# A helical minibinder and its variants against the cupin protein WbuC

The starting design is an 81-residue minibinder that rests two helices and a C-terminal tail on its target, the bacterial cupin fold metalloprotein WbuC.

Target sequence: MIKVRKENDEVLYPEDDLVLVSAQDLDELKRRASLNPRRRIRLCAHRSPDDRLHEMVIVHMRECYVRPHKHLDKAESMLILEGEVDVVLFHEDGSLRQIIQMGAPGTGKIFYQRLSSSVYHCLLIRTEFLVFNEVIEGPFIRDNTVFPAWAPVEDAPAEFRARIDALIQSKEQ

Starting design: GETEAEAKARRKADRAPVRAIIRVLLGIQPRNIAIIANSPSDEKREQAKRDLATVQAIMQILNDLLLILAGPDAPDDRYVH

Predicted structure:
């Protein structure tokens, strides 16, 4: 494992100014994600939340709840390294806008996206592990991440995922 | 005294009634969304829009209450991915 400072169980920062990530590092991140209550972890390549450029290698497991959210005044990109995910885009009222089926390049699915506008979105992880690189503008400003009233703070898989499934079925008709 | 594990369990138990209400409200919204999208009746669509907005206002209050009751267990929202 590269040398890291542990901010908490889900967030790692590098100790070195040159950040190199190997497959063995990803295996360790998966192991740690499996032990975390929220089934996720990230390795930041940037040194602090105050940096102007945030780059992270992120592991989510299928159980991970990615609460619908949007970013004000920031662009973000997502590059899938391993696994498959549906990125769900919502209108302001919580109705379905679009679903983007993504996967690592070997799957033949879309593997890269960049979103530069404020659109509510969440992730539905489709494989046991999802590993991706995220880039987003810094510094971190808490008020620039906005959550909608229709998305629960805590995971409600039966209810919330059924809502998304119903929206998908309605749009497909 | 209370261990950290016991405190987490207590805070989880305190939130359970609030989560149950949120789950009911989540179950209502798909019907409202479908009426807004598909009903031929202007009156039904407008009523469903009002109902949707009312449920969302209540859910916002309950989401805020969940954060208060979670205290140190509140999700870290620095990066949602």
């Amino acid at each position: 494992m590269i040398k890291v400072r542990k901010e908490n169980d889900e967030v790692l920062y590098p100790e070195d100014d040159l950040v190199l990530v190997s497959a063995q590092d990803l295996d360790e991140l998966k192991r740690r994600a499996s032990l975390n209550p929220r089934r996720r972890i990230r390795l930041c390549a940037h040194r602090s939340p105050d940096d102007r450029l945030h780059e992270m290698v992120i592991v989510h497991m299928r159980e991970c709840y990615v609460r619908p959210h949007k970013h004000l005044d920031k662009a973000e990109s997502m590059l899938i390294l391993e696994g498959e995910v549906d990125v769900v885009l919502f209108h302001e009222d919580g109705s379905l806008r679009q679903i983007i089926q993504m996967g690592a390049p070997g799957t033949g699915k879309i593997f890269y996206q960049r979103l530069s506008s404020s659109v509510y979105h969440c992730l539905l992880i489709r494989t046991e592990f999802l590993v991706f690189n995220e880039v987003i503008e810094g510094p971190f400003i808490r008020d620039n991440t906005v959550f909608p009233a229709w998305a629960p703070v805590e995971d409600a898989p039966a209810e919330f995922r059924a809502r998304i499934d119903a929206l998908i079925q309605s749009k497909e008709q | 005294g209370e261990t950290e594990a016991e405190a987490k369990a207590r805070r989880k138990a305190d939130r359970a009634p609030v989560r149950a209400i949120i789950r009911v409200l989540l179950g209502i919204q798909p019907r409202n969304i479908a009426i807004i999208a598909n009903s031929p009746s202007d009156e039904k669509r407008e009523q469903a829009k009002r109902d949707l907005a009312t449920v969302q206002a209540i859910m916002q209050i309950l989401n805020d209450l969940l954060l208060i009751l979670a205290g140190p267990d509140a999700p870290d929202d620095r990066y949602v991915h």

The helices lie along the target's Ala149–Glu154 loop, with helix 1 also reaching target Glu159 and Leu167. The tail runs past target Phe140 and Phe147 and ends against the cupin strands, near His121 and Glu134. All structures and outcomes here are computed, not measured, with each variant judged at its predicted interface. Each round makes substitutions in the parent, the best design up to that point.

## Round 1: N63L/R78F

Binder Asn63, on helix 2, hydrogen-bonds to the backbone of target Ala151 and Val153. Arg78, in the tail, leans on target Phe140, close to the like charge of Arg142. Making both hydrophobic is predicted to weaken binding greatly, and the parent stays. The variant cannot be placed reliably on the target. Leucine's side chain cannot form hydrogen bonds, which makes it a suspect, though either substitution could be responsible.

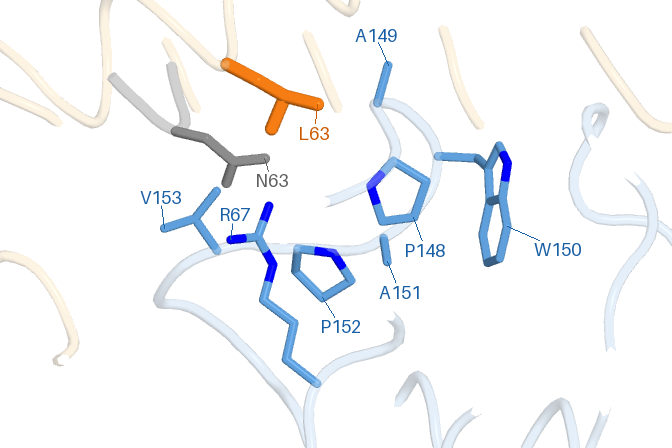
N63L beside target Ala151, Pro152 and Val153, with the old side chain gray, the new one orange and target residues blue. In every panel, a dashed line is a polar contact in that particular model; some don't hold up in repeat predictions, and the text doesn't count them.

## Round 2: L26Y/N38Y

On helix 1, Leu26 sits against target Pro152 and Glu159, while binder Asn38 has no lasting contact. With tyrosine at both positions, computed binding goes down, and the pair is dropped. No dependable binding mode emerges. The space around position 26 may be too tight for an aromatic ring.

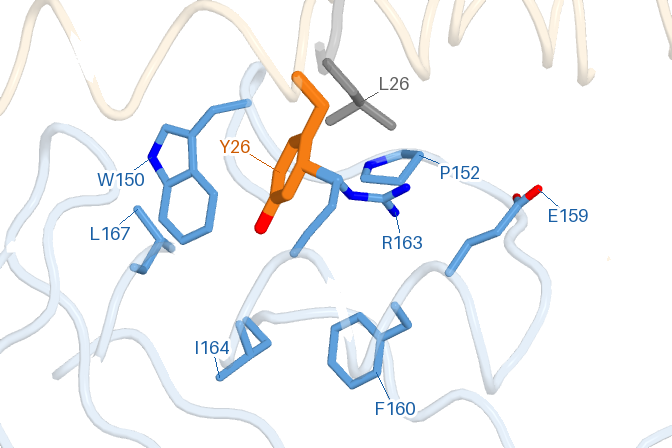
L26Y among target Trp150, Pro152, Glu159 and Arg163.

## Round 3: N63V/R78Y

Valine now replaces the binder asparagine that holds the target's loop backbone, and tyrosine replaces the arginine beside target Phe140. This variant is predicted to bind far worse and is discarded. Its position on the target is uncertain, but it shares with round 1 the loss of the Asn63 amide, a plausible common cause.

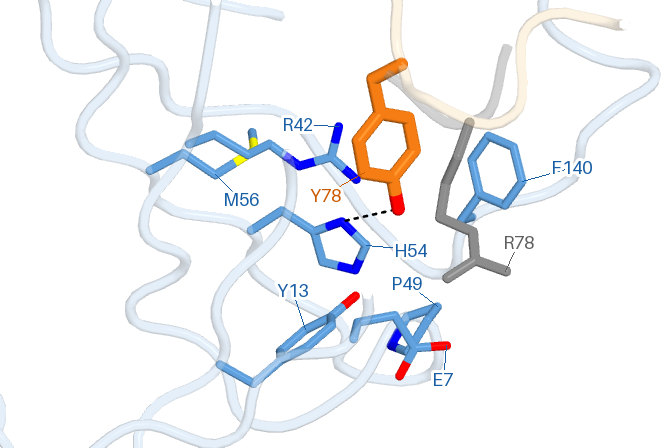
R78Y with target Glu7, Arg42, Pro49 and Phe140.

## Round 4: Q29N/I33L/M59L

On helix 1, Gln29 grazes target Arg163 and Ile33 rests on target Leu167; on helix 2, Met59 covers target Trp150. These conservative substitutions are together predicted to strengthen binding, and the variant becomes the parent.

Leu33 now meets target Asp93 and Ser95, Leu59 lies on target Ala149, and Asn29 brushes target Trp150. Binder Leu26 trades target Glu159 for Trp150 and Arg163. The helices seem to settle into a better fit, though no single substitution can take the credit.

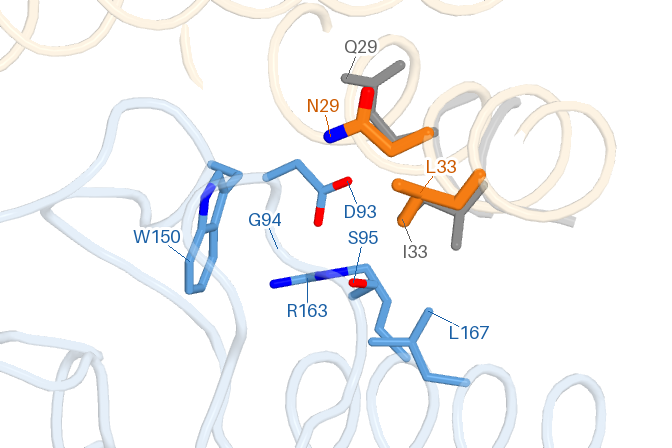
I33L and Q29N with target Asp93, Ser95, Trp150, Arg163 and Leu167.

## Round 5: L52I/D76S

Leu52, on helix 2, presses against target Asp93, and tail residue Asp76 lightly contacts target Asn8, Arg38, Arg40 and Arg142. Computed binding falls sharply with these substitutions, so the parent is kept.

Ile52 makes no steady contact, and Ser76 only skims target Arg142. Binder Gln56 leaves target Trp150, and binder Asp77 leaves target Phe147 while gaining a salt bridge to Arg40. Looser helix packing, the loss of an acid near the target's arginines, or both could explain the drop.

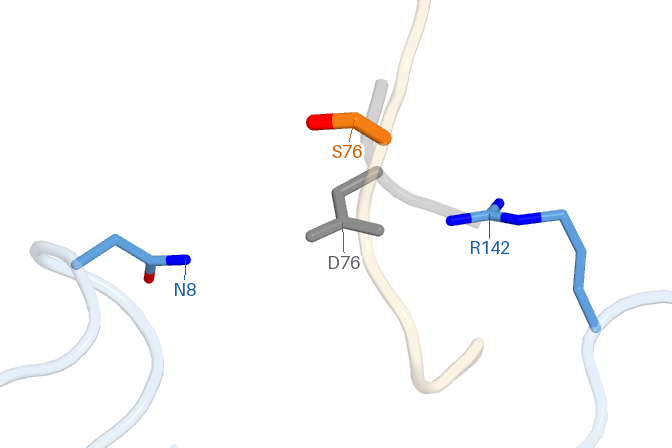
D76S near target Asn8 and Arg142.

## Round 6: N63M/P75T/V80I

In this parent, Asn63 hydrogen-bonds to the backbone of target Ala149 and Val153. In the tail, Pro75 touches that same valine, while Val80 lies against target His69 and Phe147 and bonds through its backbone to target Arg40. Predicted binding is greatly reduced, and nothing carries forward. There is no trustworthy complex to inspect. The amide at 63 is missing again, although the tail substitutions may also contribute.

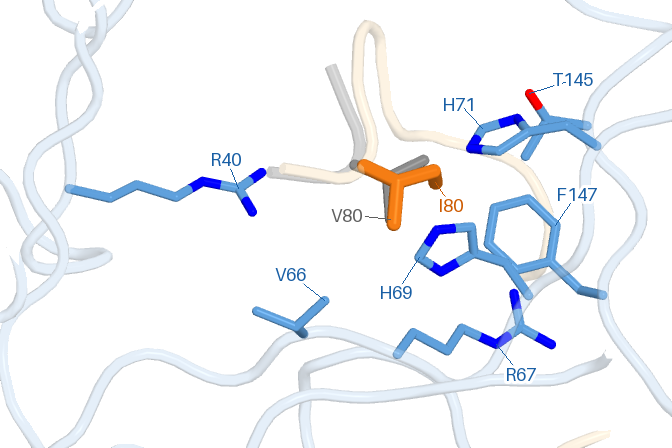
V80I with target Arg40, His69, His71 and Phe147.

## Round 7: L33I/L67I/R78Y

Binder Leu33 contacts target Asp93 and Ser95, and Leu67, on helix 2, contacts target Val153. Binder Arg78 has a salt bridge to target Glu7 but remains near Phe140 and Arg142. Predicted binding is essentially unchanged by the three substitutions, and the parent stands.

The isoleucines keep target Ser95 and Val153, respectively, and Tyr78 lies against target Arg142, Thr145 and Phe147. The effects may be small or may cancel. Tyrosine can apparently fit here, which points toward N63V as the trouble in round 3.

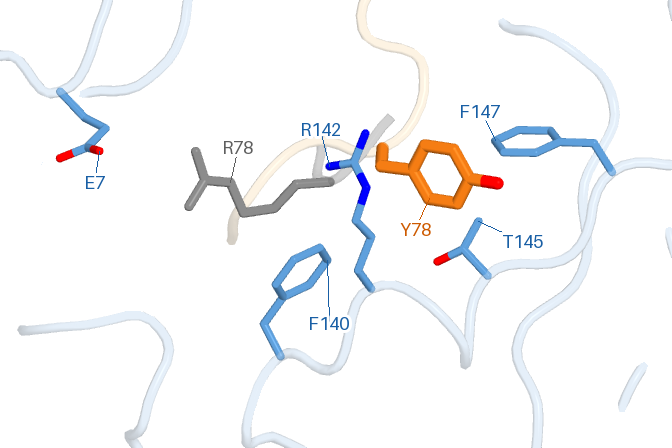
R78Y among target Glu7, Phe140, Arg142, Thr145 and Phe147.

## Round 8: P30D/R78Y

Pro30 sits within helix 1 without a steady target contact. It becomes aspartate, while tyrosine again replaces the arginine near target Glu7, Phe140 and Arg142. Computed binding goes up by a wide margin, making this the new parent.

Asp30 forms a salt bridge with target Arg163 and touches Leu167. Tyr78 nestles among target Phe140, Arg142, Thr145 and Phe147, with a backbone hydrogen bond to Thr145. Given round 7, P30D is the likelier source of the gain, since it adds a complementary charge and removes a proline that may strain the helix. It is not tested alone, however.

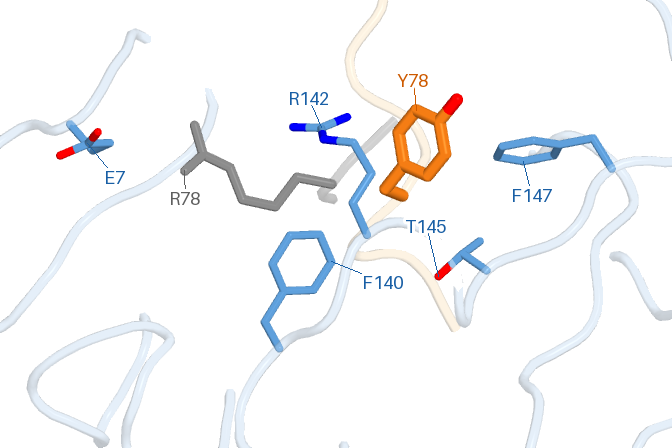
R78Y shown with target Glu7, Phe140, Arg142, Thr145 and Phe147.

## Round 9: D76G/D77N/V80D

All three positions are in the tail. The backbone of Asp76 bonds to target Arg38, and that of Val80 to target His69 and His71. Asp77 forms salt bridges with target Arg38 and Arg40. The combination is expected to hurt binding and is set aside.

Gly76 loses contact, Asn77 and Asp80 make only glancing ones, and binder Tyr78 shifts toward target Arg42 and Pro49. Removing the acids at 76 and 77 and adding a flexible glycine probably loosens the tail from this basic patch.

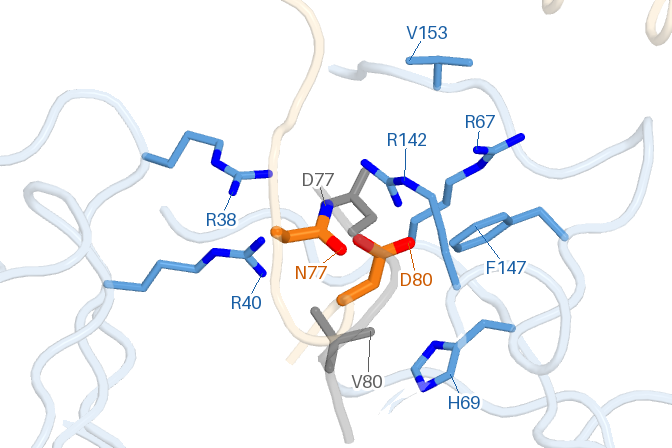
V80D and D77N with target Arg38, Arg40, His69 and Phe147.

## Round 10: Y78V/Y79D

Binder Tyr78 occupies the site between target Phe140 and Phe147, and its neighbor Tyr79 lies on target Arg42, His54 and Phe140. Replacing both rings leaves computed binding about level, and the parent remains.

Val78 packs against the same residues as the tyrosine did, while Asp79 forms salt bridges with target Arg40 and Arg42. Charge pairing may make up for the lost aromatic surface.

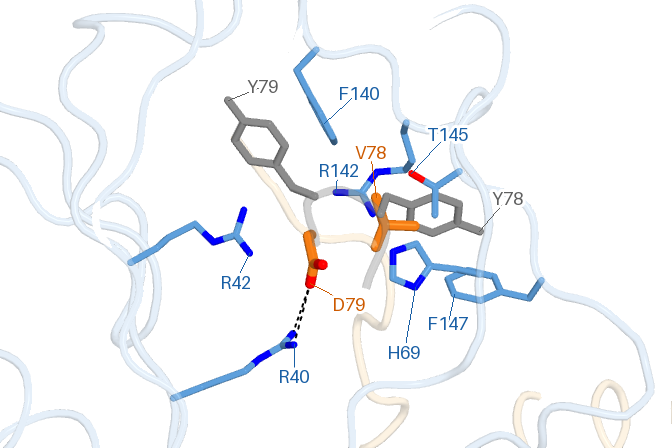
Y79D and Y78V with target Arg40, Arg42, Phe140 and Phe147.

## Round 11: D30S/L33S/L67F

Binder Asp30 pairs with target Arg163, Leu33 covers the target's Asp93–Ser95 loop, and Leu67 touches target Val153. The substituted design is predicted to bind much worse and goes no further. Its placement is too uncertain to show new contacts. The serines presumably give up the salt bridge and nonpolar packing of helix 1, and phenylalanine may crowd the target valine.

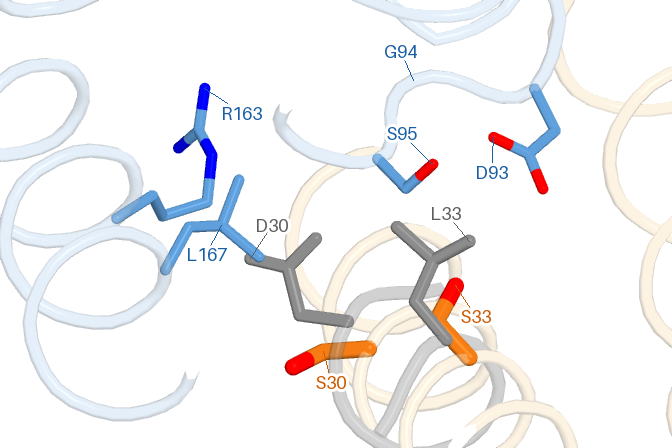
L33S and D30S with target Asp93, Gly94, Ser95, Arg163 and Leu167.

## Round 12: Q60V/N63Y/L67S

Along helix 2, Gln60 just reaches target Ala149, Asn63 holds the backbone of target Ala149 and Val153, and Leu67 rests on that valine. Changing all three is predicted to weaken binding severely, so the parent is retained.

Val60 remains marginal, and Ser67 loses contact. Tyr63 lies against the target loop without hydrogen-bonding to it, and binder Tyr78 comes away from target Phe147. Packing at 63 seems a poor replacement for the amide, though losing Leu67 could matter too.

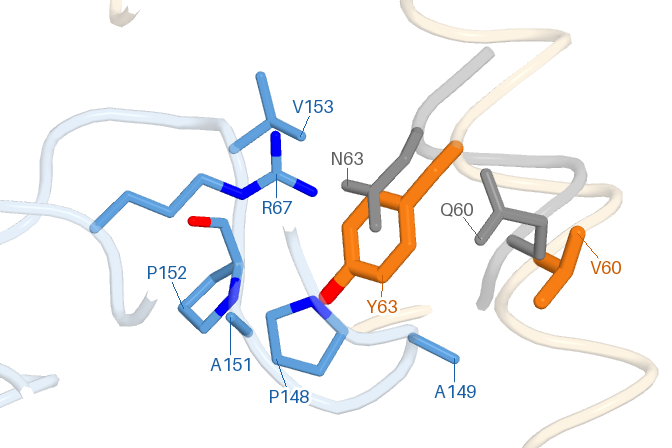
N63Y and Q60V beside target Ala149, Pro152 and Val153.

## Round 13: L59M/L67I

These helix 2 leucines contact target Ala149 and Val153, respectively. The variant is predicted to bind about as well as the parent, which stays. Met59 returns to target Trp150 as binder Leu26 loses that contact, and Ile67 keeps target Val153. Both positions appear to accept similarly sized hydrophobic side chains.

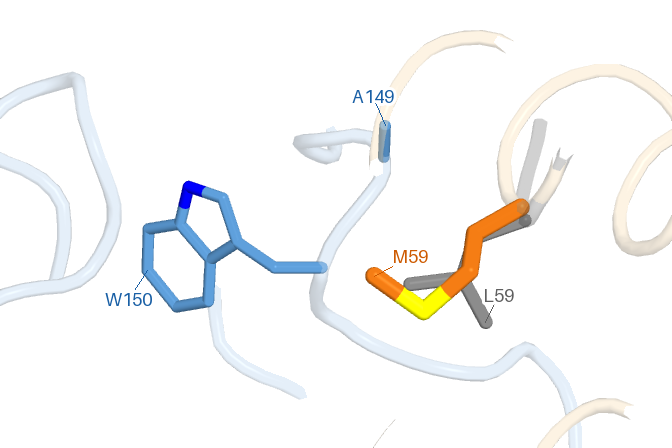
L59M with target Ala149 and Trp150.

## Round 14: D77E/Y78R

In the tail, Asp77 pairs with target Arg38 and Arg40, and Tyr78 lies along the target's Phe140–Phe147 stretch. Lengthening the acid and restoring the arginine makes little difference to predicted binding, and neither is adopted.

Glu77 pairs with target Arg67 instead, while Arg78 regains target Glu7 despite the nearby charge of Arg142. The tail seems able to swap partners, which strengthens the inference that P30D drives the gain in round 8.

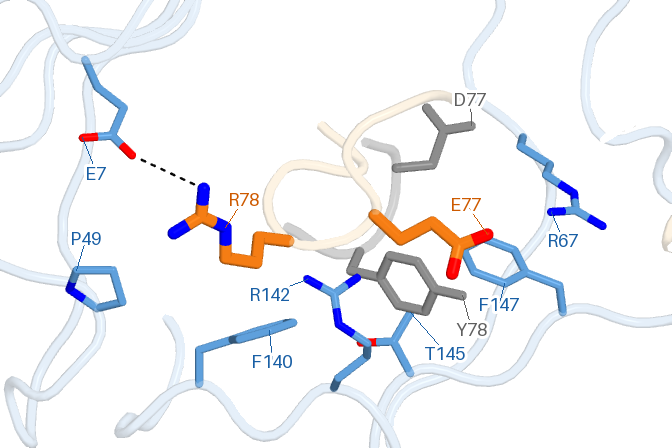
Y78R and D77E with target Glu7, Arg67, Phe140, Arg142 and Phe147.

## Round 15: A7E/R31I/L33I

On helix 1, Ala7 and Arg31 have no persistent target contacts, while Leu33 spans target Asp93, Gly94 and Ser95. Computed binding holds roughly steady, and the parent is kept. Binder Glu7 and Ile31 remain outside the interface, and Ile33 retains target Gly94 and Ser95, which probably explains the tolerance.

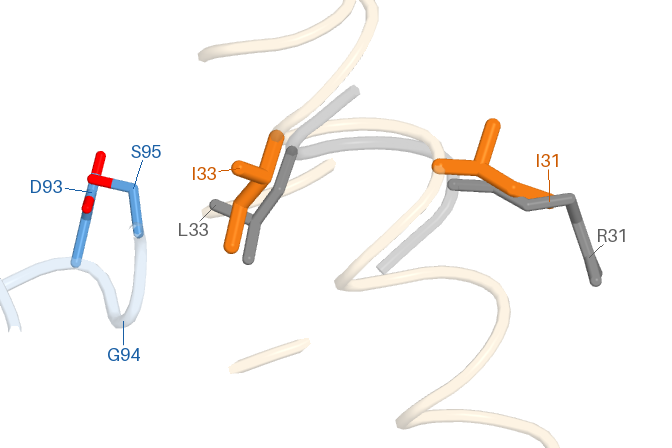
L33I and R31I with target Asp93, Gly94 and Ser95.

## Round 16: Q56H/H81I

Gln56, on helix 2, bonds to the backbone of target Asp93 and leans on Trp150. The binder's terminal His81 hydrogen-bonds to target Glu76 and Glu134, beside Met78 and Phe132. Predicted binding is about the same after both substitutions, so the parent continues.

His56 still contacts target Asp93 and Trp150. Ile81 sits against target Phe132 and Glu134, with a backbone hydrogen bond to target His69. The original hydrogen bonds appear replaceable when packing is largely preserved.

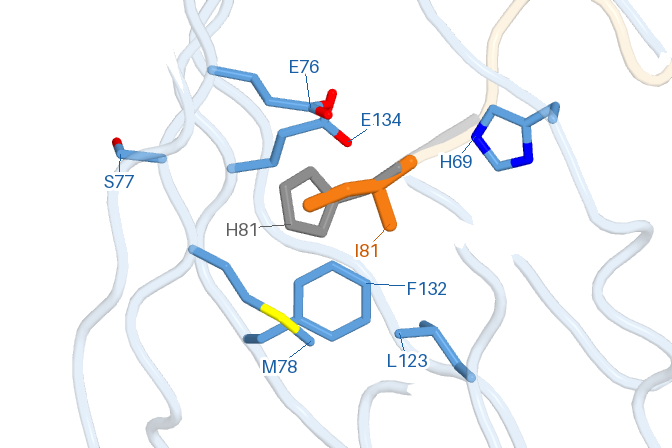
H81I among target His69, Glu76, Met78, Phe132 and Glu134.

## Round 17: L26D/Q56E/P75E

Binder Leu26 lies among target Trp150, Pro152 and Arg163, Gln56 meets target Asp93 and Trp150, and Pro75 rests on target Val153. Acids at all three positions are expected to hurt binding badly, and the parent stays. No reliable arrangement of the complex is found. Plausible costs are charge placed against nonpolar surface and repulsion between binder Glu56 and target Asp93.

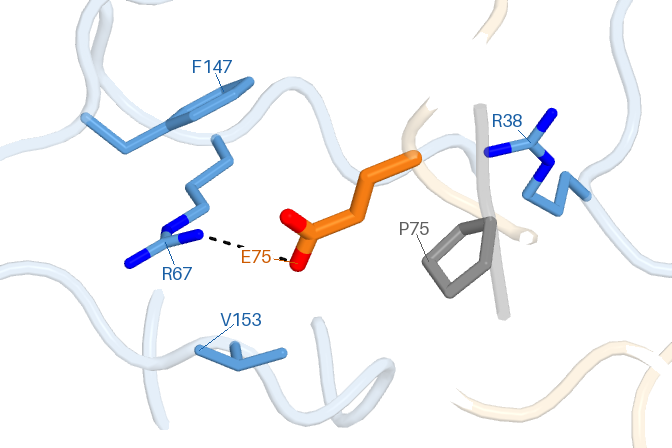
P75E with target Arg38, Arg67, Phe147 and Val153.

## The final design: Q29N/P30D/I33L/M59L/R78Y

The best design overall comes from round 8 and includes the round 4 substitutions. It is predicted to bind far better than the start, with a confidently modelled interface.

Final sequence: GETEAEAKARRKADRAPVRAIIRVLLGINDRNLAIIANSPSDEKREQAKRDLATVQAILQILNDLLLILAGPDAPDDYYVH

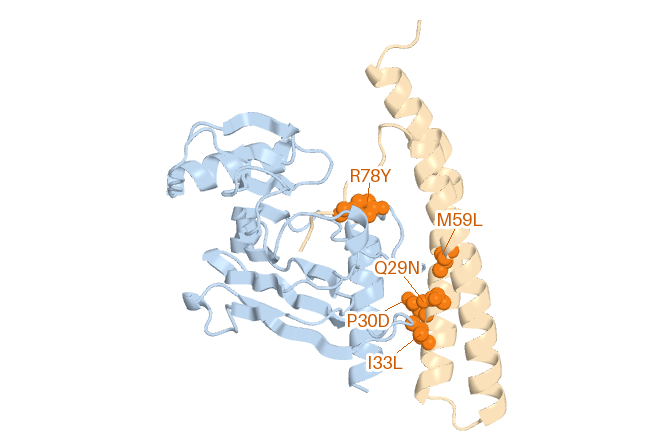
The whole final complex, with the target pale blue, the binder pale orange and side chains that differ from the start as orange spheres.

## What this target wants from a binder

Because substitutions always come in groups, preferences at single positions are inferences. The predictions favor asparagine at binder position 63, where its amide holds the backbone of the target's Ala149–Val153 loop; every variant lacking it is predicted to bind far worse. They also favor aspartate over proline at 30, opposite target Arg163.

Around these polar anchors, the favored side chains are medium-sized and hydrophobic: leucine at 26 against target Trp150 and Pro152, leucine at 52 by target Asp93, leucine or isoleucine at 33 and 67, and leucine or methionine at 59.

In the tail, the predictions favor acids at 76 and 77, near the target's arginines, and keeping Pro75 and Val80. There is more freedom at 78 (tyrosine, valine or arginine), 79 (tyrosine or aspartate) and 81 (histidine or isoleucine). They argue against hydrophobic or aromatic replacements for Asn63, stripping the tail of its acids, shrinking packing residues to serine, and putting a ring or a charge at 26.